# Replacements in an antibody Fv against a Vibrio DUF3316 domain-containing protein

The target was a DUF3316 domain-containing protein from Vibrio: MNIMKKMILLATALTLSSTVFASVETQIGETSLHTDTFANKQAAYDAGLMKAQELRAMTPTELTHELSVFSQRPVYDSLKISDIEVKVEEFAKESGKVAYRAIVDVDYQYQYRESGNS

The starting Fv, with heavy (HC) and light (LC) chains each numbered sequentially: VH: QITLKESGPTLVKPTQTLTLTCTFSGFSLSTFSLKVSWIRQPPGKALEWLASIYGDDFKTNNPSLKSRLTVTKDTSKNQVVLTMTNMDPVDTATYYCARKRNHPHAGHSFAIWGQGTLVTVSS VL: DIQMTQSPSSLSTSVGDRVTITCRASQDISNKLAWYQQKPGKAPKLLIYAASNLQSGVASRFSGSGSGTDFTFTISSLQPEDVATYFCQQLRFLPLTFGQGTKLEIK

All structures and outcomes here were computed, and none was confirmed by experiment.

## HC T60N and LC F93V

This variant was predicted to be a stronger binder than the starting design. In CDR-H2, HC T60 had only grazed target Q109, whereas the asparagine amide hydrogen-bonded to it. In CDR-L3, the smaller valine gave up the ring's packing against target Q27 and Y112 and rested on target E25. Either replacement could have supplied the gain, and both entered the running best.

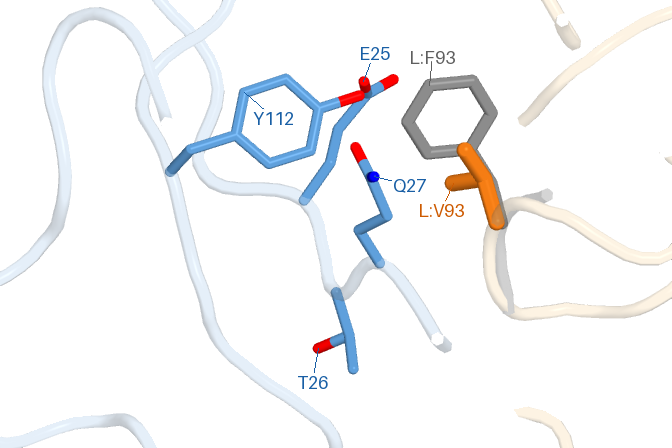
LC F93V near target E25, Q27 and Y112, with the old side chain gray, the new one orange and target residues blue. These views use one predicted model apiece and draw its polar contacts as dashes; the discussion ignores those that don't recur across predictions.

## HC K35N and LC L91V/L94N

Binding dropped sharply with this candidate, per the model, and it was discarded. HC K35 in CDR-H1 had formed salt bridges with target D83 and D107, which neutral asparagine cannot do. In CDR-L3, LC L94 had packed against target T26 and I28, while LC L91 brushed the latter. The variant had no reliable pose, so lost charge pairing and nonpolar packing were only plausible causes.

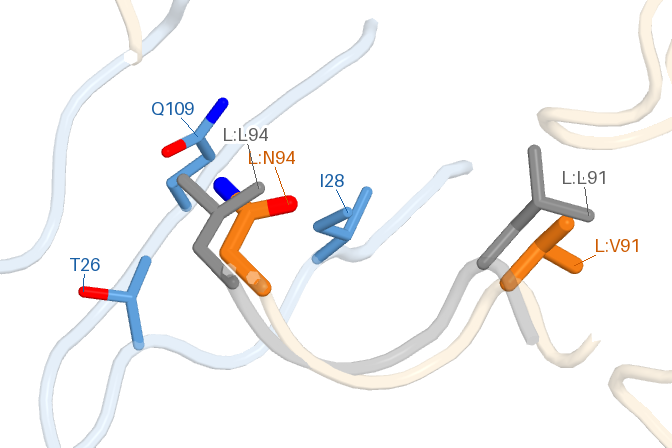
LC L91V/L94N near target T26, I28 and Q109.

## HC N60F and LC L91V/L94P

With these replacements, the binder was predicted to grip the target far worse than the running best. It could not be placed confidently, but chemistry suggested two problems. Phenylalanine cannot reproduce the hydrogen bond from HC N60 to target Q109. Proline lacks an amide hydrogen and constrains the chain, which may have disrupted the backbone pairing between LC L94 and target T26.

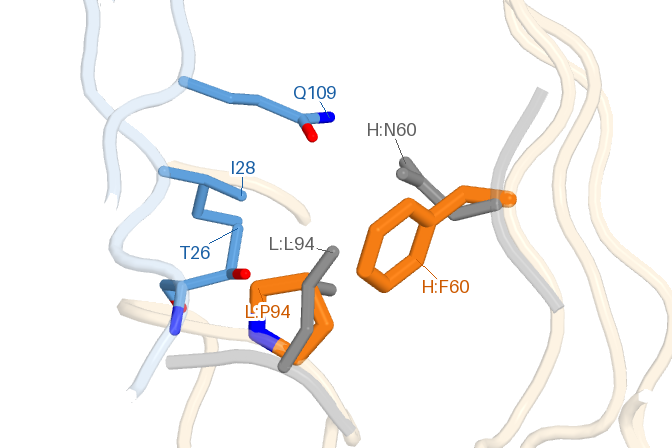
LC L94P and HC N60F, laid onto the earlier pose, near target T26, I28 and Q109.

## HC Y54R/F58P and LC R92Y

This variant was expected to bind much less strongly, and its pose was uncertain. In CDR-H2, HC Y54 had covered target S82 and D83, and HC F58 had lain across target K80, I81, S82 and Q109. LC R92 had hydrogen-bonded to target Q27 and the backbone of target I28. Removing both CDR-H2 rings probably cost packing, although the LC replacement may also have hurt.

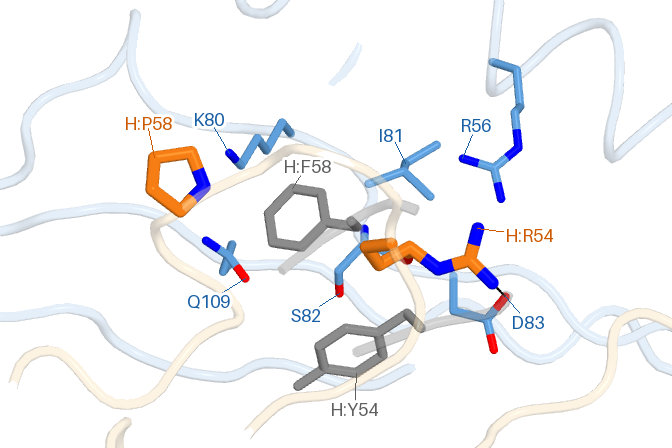
HC Y54R/F58P near target K80, I81, S82, D83 and Q109.

## HC S33I and LC V93L/L94R

The candidate was modelled as a far weaker binder than the running best, with no dependable placement. Isoleucine removed the CDR-H1 hydroxyl that had bonded to target D83. Leucine enlarged the side chain beside target E25, and arginine put a long, charged group where LC L94 had fitted against target T26 and I28. Any of these could have contributed.

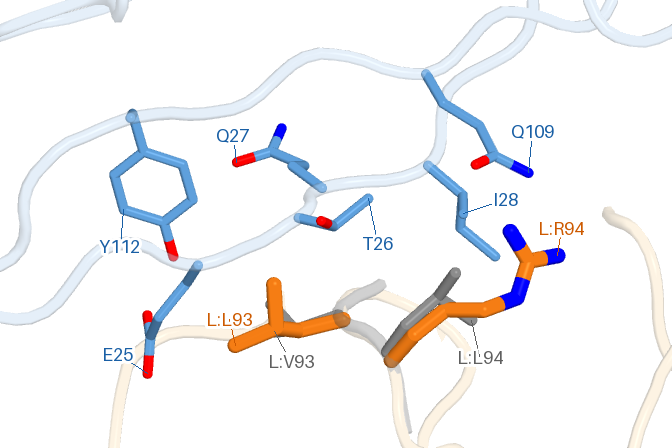
LC V93L/L94R, laid onto the earlier pose, near target E25, T26 and I28.

## HC P104W and LC V93Y

Computed binding fell with this pair. HC P104 in CDR-H3 had skimmed target K87 and D105, while tryptophan packed against target S32 and I103. LC Y93 left target E25 for target Q27 and Y112, hydrogen-bonding to the latter, and HC H108 gained contact with target D107. These seemingly helpful contacts did not explain the decline, and neither replacement was kept.

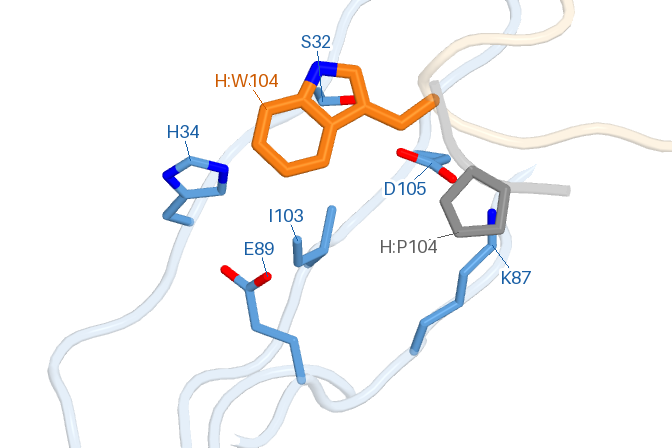
HC P104W near target S32, K87, I103 and D105.

## HC N102Y/H105S and LC L94V

With these replacements, the modelled grip was worse. In CDR-H3, HC N102 had hydrogen-bonded to target E85, whereas tyrosine lay against target E30 and D105. HC position 105 made no lasting contact either way, and LC V94 retained leucine's backbone bond and packing partners. Trading a polar bond for a ring among acids may have been costly, as may shortening the LC side chain.

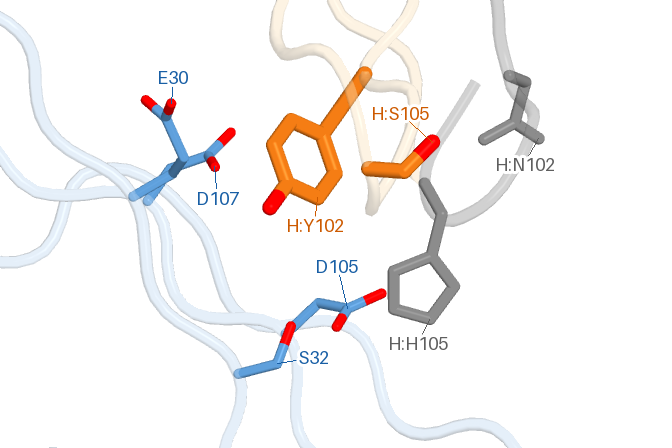
HC N102Y/H105S near target E30 and D105, with the old binder laid onto the new pose.

## HC S33N/F58W and LC L91I

This variant was predicted to bind less strongly. HC N33 lost serine's hydrogen bond to target D83 and only grazed target E85. HC W58 added a hydrogen bond to target Q109 but lost packing against target I81. LC I91 stayed at the edge of target I28. The larger HC side chains may have fitted this strand surface less well.

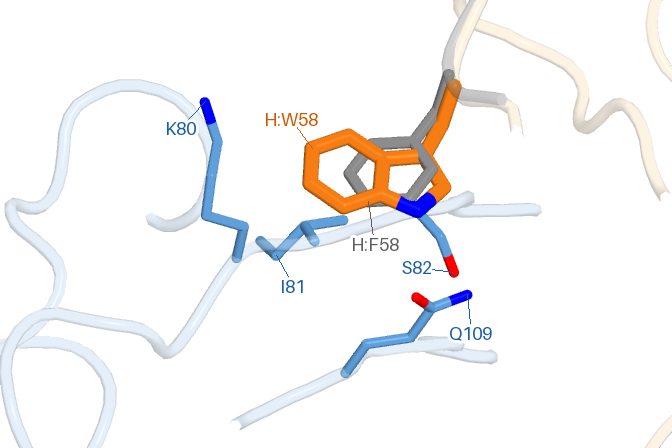
HC F58W near target K80, I81, S82 and Q109.

## HC N102H and LC Q27T

In predicted binding, this candidate was about level with the running best, so it was not adopted. Histidine exchanged the bond to target E85 for bonds to target S32 and D107, and packed against target E30, T31, D105 and V106. The HC G107 backbone also bonded to target E30. However, the shorter threonine in CDR-L1 lost glutamine's hydrogen bonds to target E25 and Y112, and LC V93 left target E25. Gains and losses may have cancelled.

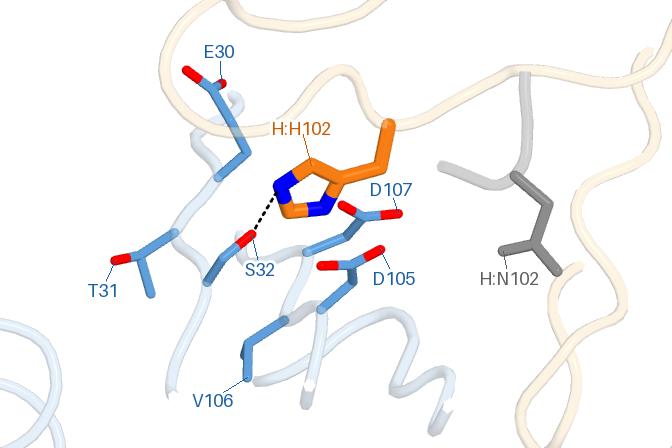
HC N102H near target E30, S32, D105 and D107, with the old binder laid onto the new pose.

## HC Y54F/F58L

Binding dropped with this pair, according to the model. Without the hydroxyl, HC F54 still met target S82 but no longer target D83. HC L58 kept target S82 and Q109 but lost target K80 and I81. The reduced packing apparently outweighed gains elsewhere, including a salt bridge from HC K35 to target E85.

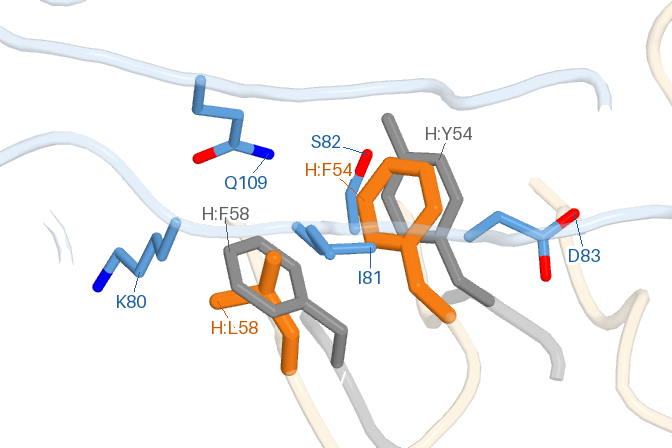
HC Y54F/F58L near target K80, I81, S82, D83 and Q109.

## HC N60T/R101F/H105G

With these replacements, the binder was expected to hold the target less well. Restoring threonine reduced the hydrogen bond with target Q109 to a glancing contact. HC positions 101 and 105 had no persistent target contact before or after, and HC D56 gained packing against target R56. The lost bond was the simplest explanation, though altered CDR-H3 shape was also possible.

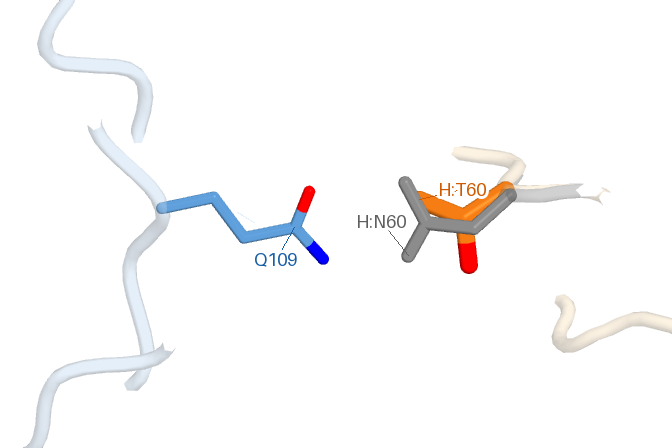
HC N60T beside target Q109.

## HC D56E/N60G

This variant was computed to bind far less strongly. HC D56 in CDR-H2 had formed a salt bridge with target R56, on a helix. The longer glutamate lost it despite having the same charge, and HC D57 took over the pairing. Glycine also removed the bond to target Q109. The substitute bridge apparently could not offset these changes.

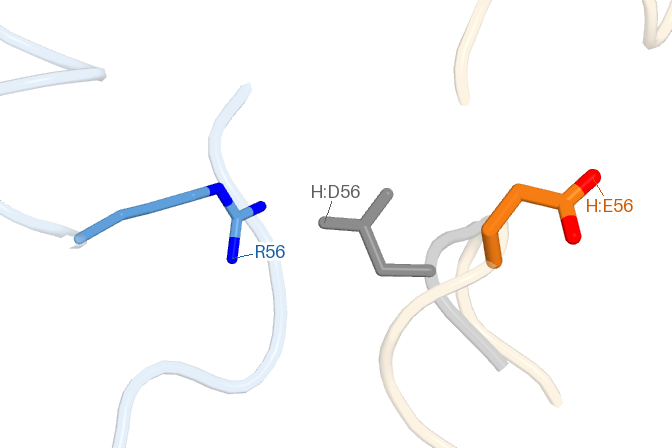
HC D56E beside target R56.

## HC F58W and LC L96V

The candidate was a much weaker predicted binder than the running best. Tryptophan again traded packing against target I81 for a bond to target Q109. In CDR-L3, valine lost leucine's faint contact with target I28, although LC L91 now packed there and LC V93 reached target Y112. These modest shifts did not account for so large a loss.

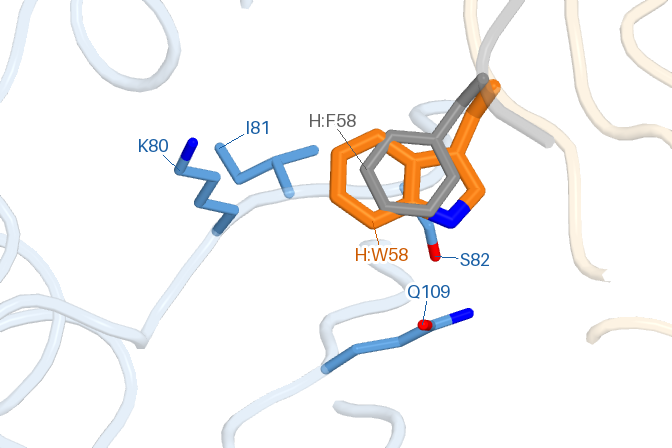
HC F58W near target K80, I81, S82 and Q109.

## HC Y54F/H105F

Modelled binding held roughly steady with this pair, and the running best was retained. HC F54 again lost contact with target D83, while HC F105 brushed target E30 where histidine had made no lasting contact. HC P104 and H108 gained packing against target D105 and D107, respectively. Either the tyrosine hydroxyl mattered little or CDR-H3 compensated for its removal.

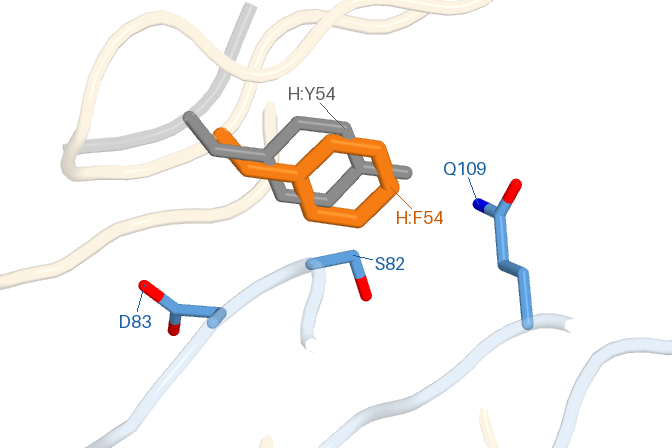
HC Y54F near target S82, D83 and Q109.

## HC V36L/P104R/H105G

With these replacements, the binder was predicted to grip the target better, and all three joined the running best. Where proline had skimmed target K87 and D105, HC R104 formed a salt bridge with target E89 and packed against target I103, despite the like charge of target R101 nearby. HC G105 lightly touched target E30, T31 and S32, while HC position 36 in CDR-H1 remained without steady contact.

HC K35 and R99 also gained salt bridges to target E85, and HC N102 bonded to the backbone of target V106. Arginine plausibly suited this acidic surface, and glycine may have let the loop settle, but no replacement was tested alone.

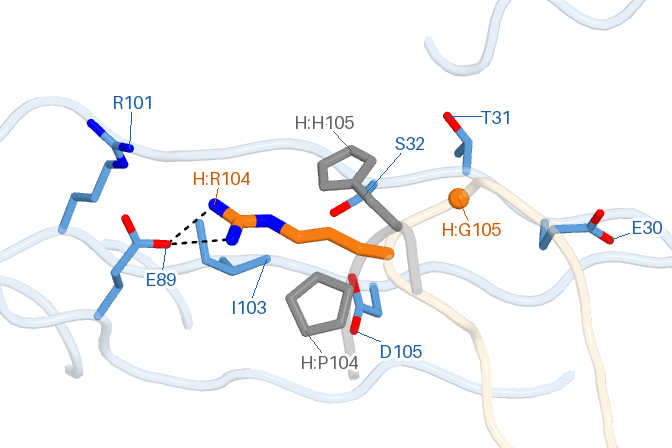
HC P104R/H105G near target E30, E89, R101 and I103, with the old binder laid onto the new pose.

## HC N102P/G105S

This variant was expected to bind less strongly than the new running best and was set aside. HC N102 had packed against target D105 and hydrogen-bonded to target D107 and the backbones of target T31 and V106. Proline, with no polar side chain, merely grazed target K87. Serine lost glycine's light contacts, and the bridge from HC R99 to target E85 disappeared. Disruption of this polar network was the likely cause.

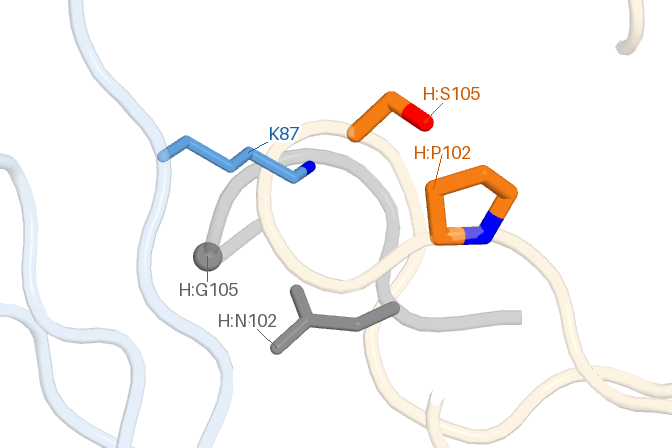
HC N102P/G105S near target K87, with the old binder laid onto the new pose.

## The resulting design and what the target wants

The overall best carried HC V36L/T60N/P104R/H105G and LC F93V. It had a confidently modelled interface and was predicted to bind far better than the start.

Its sequence: VH: QITLKESGPTLVKPTQTLTLTCTFSGFSLSTFSLKLSWIRQPPGKALEWLASIYGDDFKNNNPSLKSRLTVTKDTSKNQVVLTMTNMDPVDTATYYCARKRNHRGAGHSFAIWGQGTLVTVSS VL: DIQMTQSPSSLSTSVGDRVTITCRASQDISNKLAWYQQKPGKAPKLLIYAASNLQSGVASRFSGSGSGTDFTFTISSLQPEDVATYFCQQLRVLPLTFGQGTKLEIK

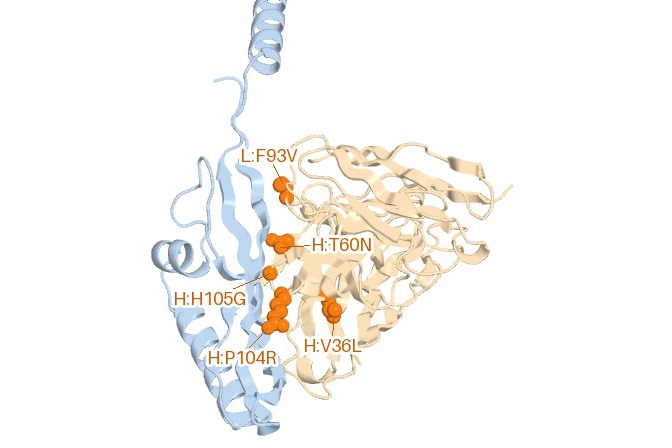
The final complex, with the target pale blue, the binder pale orange and side chains that differ from the start as orange spheres.

The predictions favored basic and hydrogen-bonding side chains facing the target's acidic strands. HC K35 paired with target E85 and D107, HC R99 with target E85, HC R104 with target E89, and LC K32 with target E30. Compact polar residues served at HC S33, N60 and N102, while the short acid HC D56 met target R56.

They also favored aromatic packing around target S82, with phenylalanine at HC 58 and tyrosine, or perhaps phenylalanine, at HC 54. Along target E25 to I28, LC R92 and L94 supplied backbone bonds and packing, supported by LC Q27 and V93.

Candidates fared worse in the predictions when they neutralized HC K35, enlarged HC S33 or D56, replaced HC F58, HC N60 or LC L94, or put proline or tyrosine at HC 102. Because replacements always came in groups, these warnings apply most firmly to the combinations tried. Added contacts alone were no guarantee of a gain, and the predictions favored extending charge pairing while preserving the backbone bonds and CDR-H2 packing.